# Side chains at the interface of a minibinder and a TIM barrel

The target was a TIM barrel protein from Actinomycetes.

Target sequence: ALFGNRIAGVDARVQDVLALENLRLAARAAARIDAQVVLEALNSIESPDYPIVSAAHAVRVIEEVGEPNLRFLCDLYHLARMGEDLFDVIATYADRIGHVQIADAPARSRPGTGTLDFEALFAALDTAGYDGWIGLEYLDPDNDWSWIA

Starting binder sequence: SRWRPEAIVPVAGDPNKDVLALKREGSSARPPTIISVGSVEVEDDVSTLRDRDGNVVATLEDDILTLYDKDGNVVAEIDNSLRR

Predicted starting complex, target first:
């Protein structure tokens, strides 16, 4: 776990400090190759042992580390599965987002086949000033790309 | 829609996913080079950073942090010993 590593006889807060310092060094090393380091929040339904399951937690870690190339991976599918207000997440954290990923909820399916309003979500990203990329991370056995046209 | 398919971009930390990505029309943004971290583990003075799938993306040993690509090749290092 990002902050769940247990060393016998070491306080959990000390272990969290070590994890943050390691993450800071990783961001600095990545900067040498012009790379970002990203923290993703997953949903706890599919990944019950994953340590970061909310946008707020991911962003708090990012802010504590403080390196400019440590950014939030905003995976809208996972945040939706956790019941987050996606419009609020986008509006609040846009300037910390390094990459966006999408799938429709609840089935992690092609946009347009679930409950998420991608037209409105894309407009929200535009309004918030997000100027990066949107990665397509969904399960589609038919490999049907027609929804983008 | 102002979001257009532009490039095949690797999904961070997941080599089995579709990699088509959308870019905002008129944006000059280049595809990002991304390293995804899901956990930080410390054992016996060695720290291991892993992605969401458990692949090692970085280690810290003897004050040297080493980054790896998904094939296990070293892609960067930083020597933390000079911080003191």
């Amino acid at each position: 776990a990002l902050f769940g590593n247990r060393i016998a006889g070491v306080d959990a807060r000390v272990q969290d400090v070590l994890a943050l310092e390691n993450l800071r060094l990783a961001a600095r090393a990545a900067a040498r190759i012009d790379a970002q380091v990203v923290l993703e929040a997953l949903n706890s339904i599919e990944s019950p042992d994953y340590p970061i399951v909310s946008a707020a937690h991911a962003v708090r870690v990012i802010e504590e580390v403080g390196e400019p190339n440590l950014r939030f991976l905003c995976d809208l599918y996972h945040l939706a599965r956790m019941g987050e207000d996606l419009f609020d997440v986008i509006a609040t954290y846009a300037d910390r987002i390094g990459h966006v990923q999408i799938a429709d909820a609840p089935a992690r399916s092609r946009p347009g086949t679930g409950t998420l309003d991608f037209e409105a979500l894309f407009a929200a990203l535009d309004t918030a000033g997000y100027d990066g990329w949107i990665g397509l991370e969904y399960l589609d056995p038919d490999n049907d790309w027609s929804w983008i046209a | 829609s102002r979001w257009r398919p532009e490039a095949i971009v690797p999904v961070a930390g997941d080599p089995n996913k579709d990699v088509l990505a959308l870019k905002r029309e008129g944006s000059s943004a280049r595809p990002p080079t991304i390293i995804s971290v899901g956990s930080v583990e410390v054992e016996d003075d060695v720290s291991t950073l892993r992605d969401r799938d458990g692949n090692v993306v970085a280690t810290l040993e003897d004050d040297i942090l080493t980054l790896y690509d998904k094939d296990g090749n070293v892609v960067a290092e930083i020597d933390n010993s000079l911080r003191r």

All structures and outcomes here were computed, with each design judged at its predicted interface, and none was measured.

## 1. Candidate E6->D + I35->A + E41->D

Put simply, E6->D + I35->A + E41->D was predicted to bind far less tightly than the starting design, which remained the template (the best design so far). Binder position 35, in strand 3, had made backbone hydrogen bonds with target Q36 and V38, and alanine kept only the Q36 link. Alanine favors strands less than isoleucine does, which may have loosened the pairing. Binder D6 still met target W133, and position 41 had no steady contact either way.

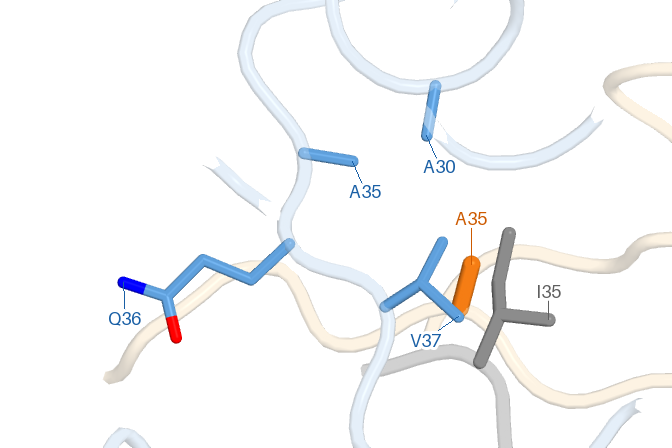
Binder I35->A beside target A35, Q36 and V37, with the old side chain gray, the new one orange and target residues blue. Throughout, dashed lines are the polar contacts of just the one model drawn; the text counts only contacts that most of the models share.

## 2. Candidate I34->T + L67->A + R83->K

For I34->T + L67->A + R83->K, the predicted verdict was weaker binding. Binder L67, in strand 6, had covered target helix residues A26, A29 and A30, and alanine lost that contact, probably leaving a nonpolar patch bare. Binder T34 gained a hydrogen bond to target Q36 but lost H99. Position 83 was marginal in both forms.

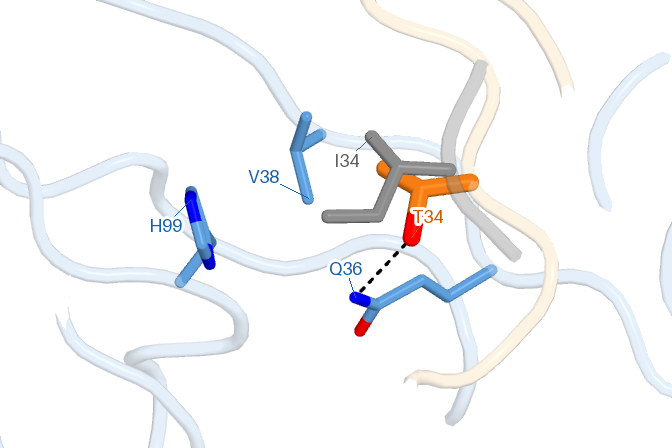
Binder I34->T with target Q36, V38 and H99.

## 3. Candidate D18->Y + R24->G + V37->L

As for D18->Y + R24->G + V37->L, modelled binding was much looser, and the binder could not be placed reliably. In the template, binder V37 had paired with target V38 and rested against target L23 and V37, binder R24 had formed a salt bridge with target D126, and binder D18 had made little contact. Glycine and leucine might each have unsettled a strand, but no dependable structure showed this.

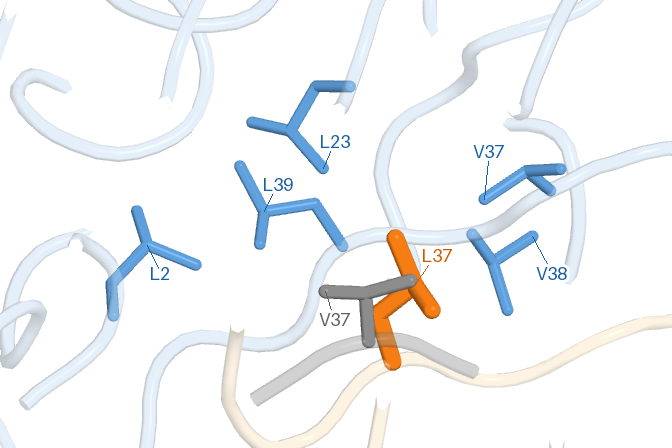
Binder V37->L among target L2, L23, V37, V38 and L39.

## 4. Candidate L22->M + G38->F + I78->E

The bottom line on L22->M + G38->F + I78->E was improved predicted binding, and this became the template. Binder E78, in strand 7, kept contact with target R28 and A29 and formed a salt bridge with R32, a plausible fit for an arginine-bearing helix. Binder F38 reached target L42 and Y50, where glycine had offered little. Binder M22 exchanged packing against target I134 for W147 and I148. The three contributions could not be separated.

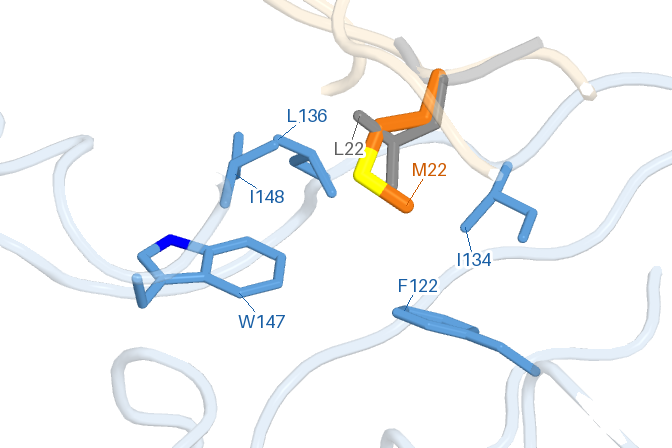
Binder L22->M with target F122, I134, L136, W147 and I148.

## 5. Candidate L49->W + R52->A + V75->L

When binding was computed for L49->W + R52->A + V75->L, the result was a large loss. Binder A52 gave up the loop's salt bridge with target E40. In strand 4, binder W49 spread from target N22 onto F3, L23 and A26, while binder V37 lost its packing against target L23 and V37, suggesting that the ring crowded a neighbor. Binder L75 still met target I33.

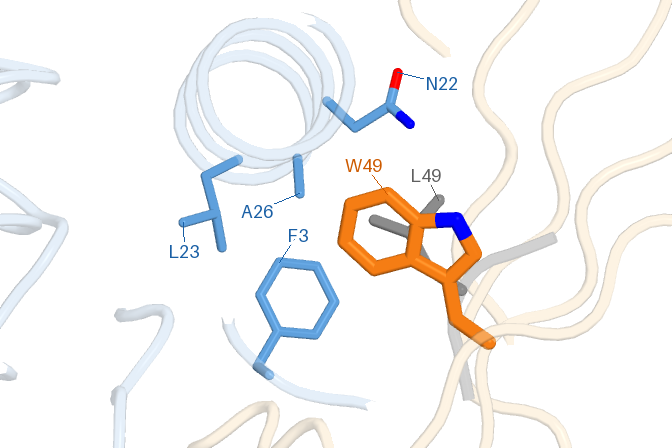
Binder L49->W against target F3, N22, L23 and A26.

## 6. Candidate L20->T + A29->L + T33->V

In short, L20->T + A29->L + T33->V was predicted to bind about as tightly as the template, which was retained. Binder T20, in strand 2, stopped packing against target L136 and W145 but kept its backbone bond to L136. Binder L29 picked up target D131, and V33 preserved threonine's contacts with target A35 and Q36. The lost packing was apparently dispensable or offset.

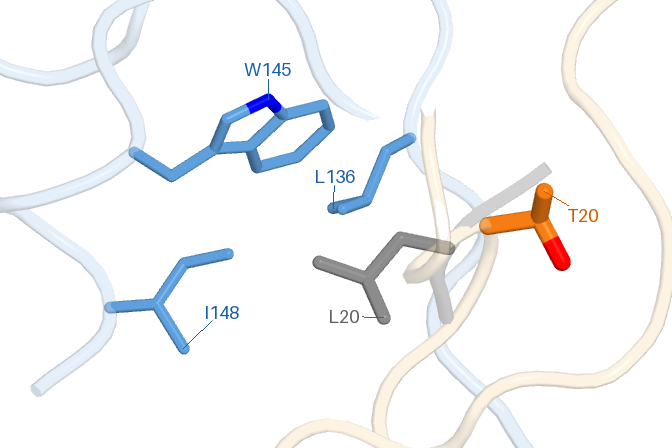
Binder L20->T near target L136, W145 and I148.

## 7. Candidate S39->Q + N80->W

The computed verdict on S39->Q + N80->W was that it destabilized binding. Binder Q39 settled against target F3, which serine had only grazed. In a loop, binder W80 kept target L25 and added E21. Both larger side chains touched more of the target, so the contacts did not explain the decline.

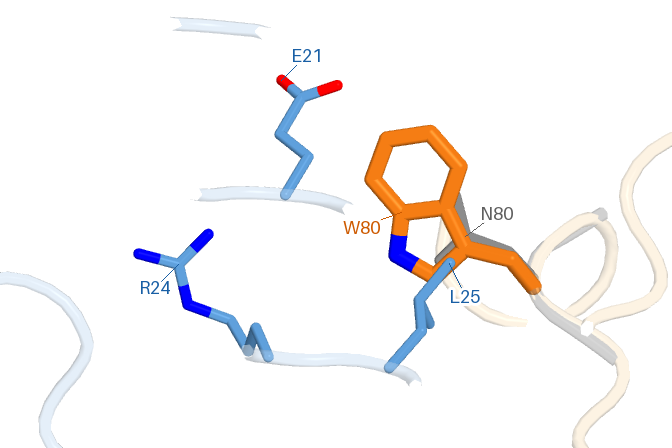
Binder N80->W beside target E21, R24 and L25.

## 8. Candidate L20->N + M22->A + R24->M

With L20->N + M22->A + R24->M, predicted binding matched the template's, and the substitutions were not kept. Binder A22 lost its nonpolar packing but retained the backbone bond to target I134. Binder N20 touched only target W145, and M24 traded a salt bridge with target D131 for contact with D126. Parity despite these losses suggested that these strand 2 side chains were fairly tolerant.

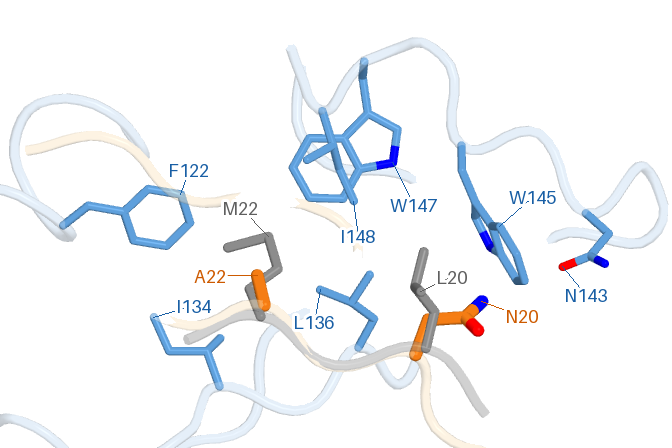
Binder M22->A + L20->N with target F122, I134, L136, W145 and I148.

## 9. Candidate P5->V + V40->I + E77->A

The upshot of P5->V + V40->I + E77->A was essentially unaffected predicted binding, so the template stood. Binder V5 met target I148 as proline had. Binder I40 added target L23 to F3, A19 and N22, but lost a backbone bond to L2. Binder A77 still bonded to target R32 through its backbone, an interaction that needs no glutamate side chain.

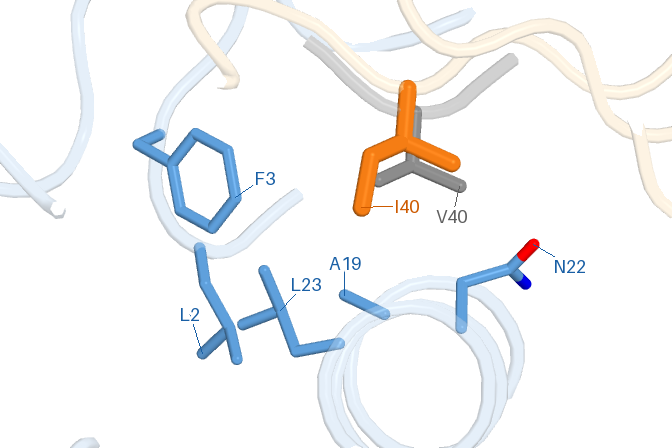
Binder V40->I among target L2, F3, A19, N22 and L23.

## 10. Candidate M22->L + K23->L

Modelling M22->L + K23->L gave a gain in binding, and both substitutions were carried forward. Binder L22, the original residue, kept target F122, L136 and I148 but released W147. Binder L23 lay against target W133 as lysine had, perhaps suiting the ring better as a wholly nonpolar partner. Elsewhere, binder A7, V11 and A12 gained target W133, E137 and L73, respectively, so better overall seating may have contributed.

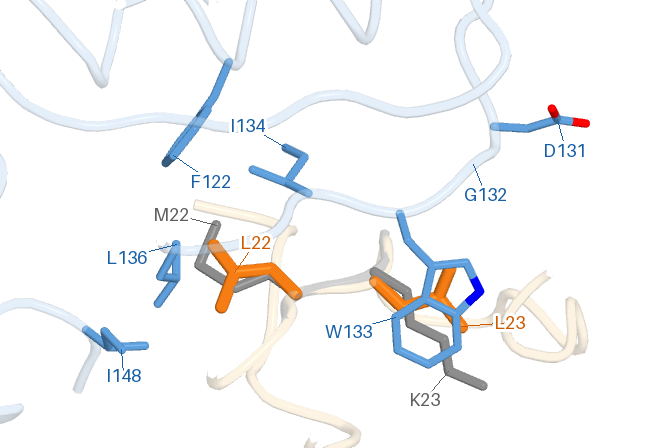
Binder M22->L + K23->L with target F122, W133, I134, L136 and I148.

## 11. Candidate L23->Y + S36->D + E78->D

Simply stated, L23->Y + S36->D + E78->D was expected to hold the target less tightly. Binder D78 still touched target A29 and R32 but lost R28 and the salt bridge, probably because aspartate is a carbon shorter than glutamate. Binder Y23 stayed on target W133, and position 36 remained peripheral. The contacts just gained by binder A7, V11 and A12 disappeared.

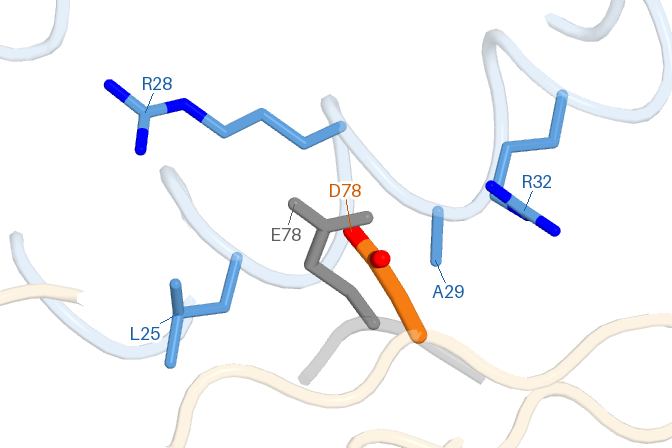
Binder E78->D facing target L25, R28, A29 and R32.

## 12. Candidate K17->I + L20->M + S39->P

For K17->I + L20->M + S39->P, the verdict was severely weakened predicted binding, with no trustworthy arrangement of the complex. Binder K17 and S39 had scarcely met the target, and L20, which had lain on target L136 and W145, had tolerated earlier substitutions. Proline was therefore a reasonable suspect, though unproven, since it lacks a backbone NH and could have distorted binder strand 3.

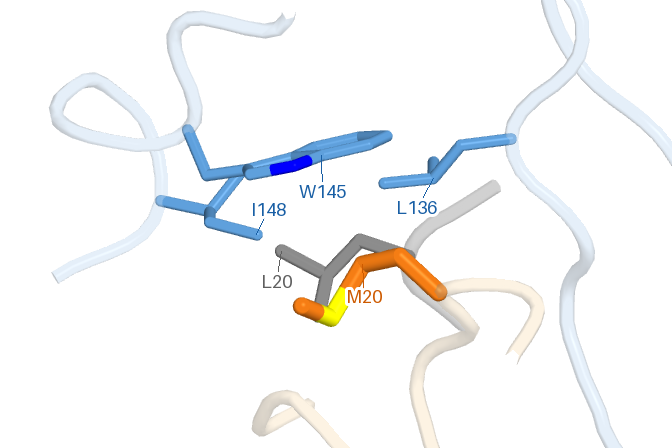
Binder L20->M near target L136, W145 and I148.

## 13. Candidate F38->Y + V40->I + E78->N

Regarding F38->Y + V40->I + E78->N, the model indicated far looser binding. Uncharged binder N78 lost the salt bridge and only brushed target R32, a likely cost. Binder Y38 kept target L42 and Y50, adding a backbone hydrogen bond to Y50. Binder I40, tolerated in candidate 9, exchanged target A19 for L23. Binder A7, V11 and A12 again lost packing.

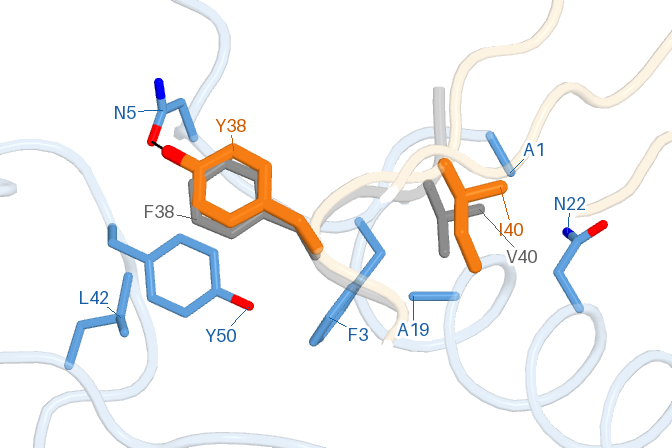
Binder V40->I + F38->Y with target F3, A19, N22, L42 and Y50.

## 14. Candidate V37->A + S47->V + A76->V

The bottom line for V37->A + S47->V + A76->V was much poorer predicted binding. Binder A37 kept its backbone bond to target V38 but no longer reached target L23 or V37. Binder V47, lacking a hydroxyl, lost the hydrogen bond to target N22, and binder V76 lost target A29. All three weakened contact with the same target helix, which may explain the size of the drop.

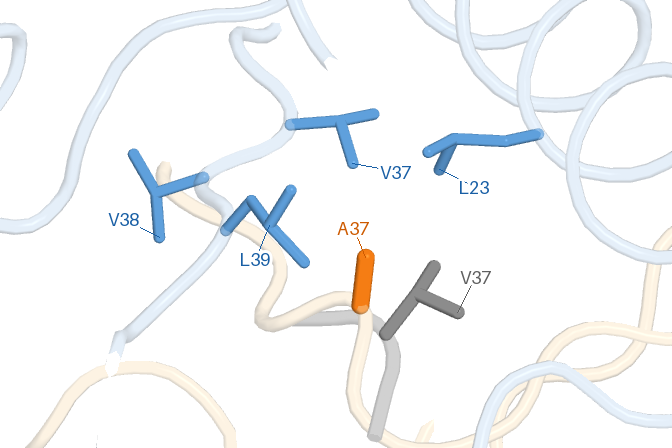
Binder V37->A with target L23, V37, V38 and L39.

## 15. Candidate E6->K + I34->L + F38->A

For E6->K + I34->L + F38->A, computed binding showed a gain, making this the new template. Binder L34 added target Q36 to V38 and H99, possibly fitting that strand surface better. Binder K6 stayed against target W133, where a positive charge can suit an aromatic ring. Binder A38 released target L42 but kept Y50, so a ring was evidently not essential there. No substitution could be credited alone.

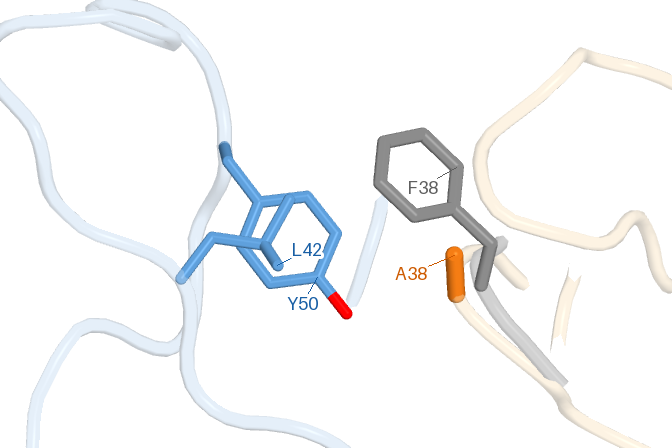
Binder F38->A beside target L42 and Y50.

## 16. Candidate A7->N + P31->R + L67->M

Put plainly, A7->N + P31->R + L67->M was predicted to bind far more weakly, and the binder shifted on the target. Binder N7 made new hydrogen bonds to the backbone of target D131, G132 and I134, while binder W3 lost target Y130 and I134. Binder R31 still touched target W133, but M67 lost target A26. The new bonds may have come at the expense of the original seating.

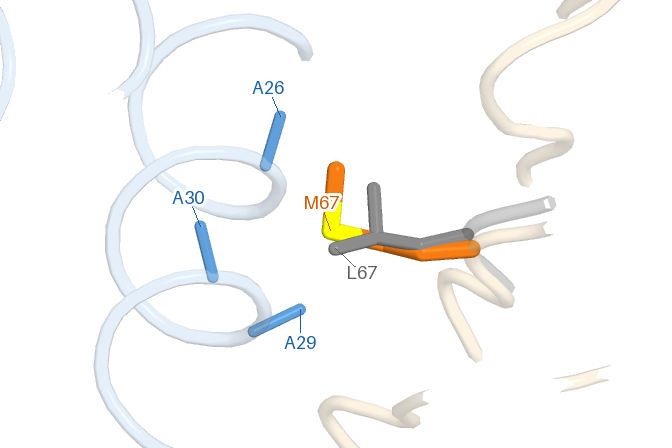
Binder L67->M over target A26, A29 and A30.

## 17. Candidate V11->L + L60->A + L65->G

The modelled verdict on V11->L + L60->A + L65->G was strongly destabilized binding. Binder L60 and L65, in strands 5 and 6, had both covered target L25. Binder A60 kept only target N22, while G65 lost A26 and barely reached L25. This probably stripped nonpolar cover from the helix, and glycine may also have weakened the binder's sheet. Binder L11 lost target E137.

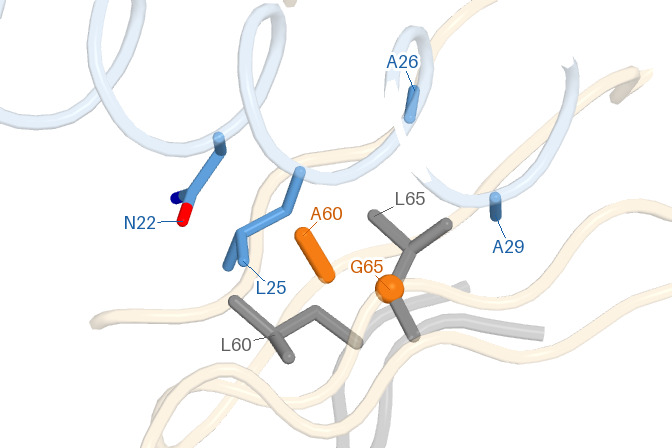
Binder L65->G + L60->A with target N22, L25, A26 and A29.

## 18. Candidate P5->E + S47->I + L60->H

Turning to P5->E + S47->I + L60->H, the prediction was looser binding. Binder I47 touched target N22 without serine's hydrogen bond. Binder H60 supplied a bond to N22 instead but lost target L25, again pointing to the value of covering that leucine. Binder E5 kept target I148, though it placed a charge against a nonpolar residue.

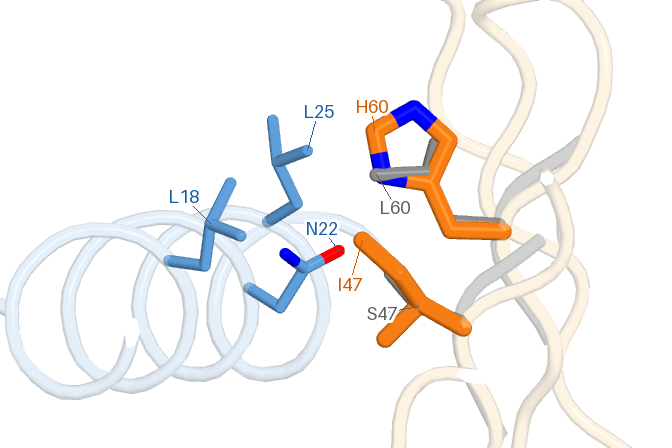
Binder L60->H + S47->I near target L18, N22 and L25.

## 19. Candidate V19->I + A38->L

The outcome for V19->I + A38->L was poorer predicted binding, and the template was kept. Binder I19 met target G135 and L136 as valine had, and binder L38 added target L42 to Y50. The contacts offered no clear explanation, but reaching L42 was no guarantee of improvement.

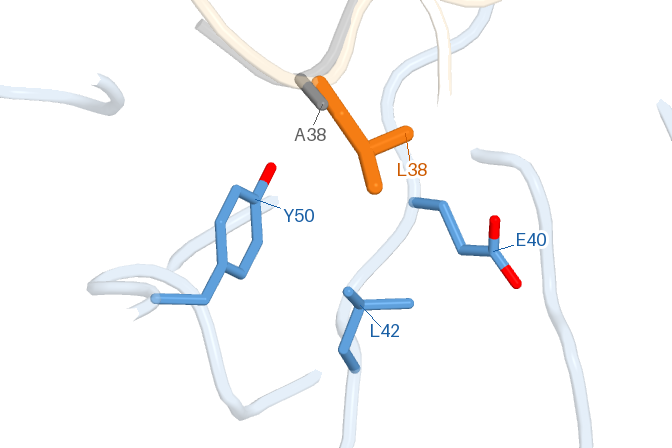
Binder A38->L with target E40, L42 and Y50.

## What the predictions favored

The best design was candidate 15, predicted to bind far better than the start, with a confidently modelled interface. It carried E6->K + K23->L + I34->L + G38->A + I78->E.

Final binder sequence: SRWRPKAIVPVAGDPNKDVLALLREGSSARPPTLISVASVEVEDDVSTLRDRDGNVVATLEDDILTLYDKDGNVVAEEDNSLRR

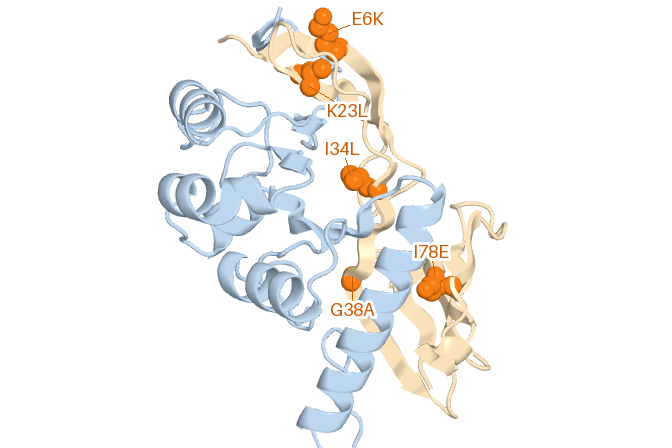
The final complex, with the target pale blue, the binder pale orange and side chains that differ from the start as orange spheres.

Because substitutions always came in groups, preferences at single positions remained inferences.

The predictions favored a binder that paired its backbone with two target strands: binder T33, I35 and V37 with target Q36 and V38, and binder L20 and L22 with target L136 and I134. Strand 3 appeared the more demanding, doing best with β-branched residues at 35 and 37, leucine at 34 and a small alanine at 38. Side chains at binder 20 and 22 were more forgiving. Nearby, binder W3 lay on target F122, Y130 and I134, while binder K6, A7, L23 and P31 gathered around target W133.

Along the target helix from N22 to R32, the models favored leucines at binder 60, 65 and 67 to cover target L25, A26, A29 and A30. They also favored specific polar partners: binder S47 for target N22, a full-length glutamate at binder 78 for target R32, and binder R52 for target E40.

The predictions argued against trimming those leucines, resizing binder V37, shortening or neutralizing binder E78, and putting proline or glycine into the pairing strands. They also discouraged adding bulk merely to touch more of the target, as with tryptophan at binder 49 or 80.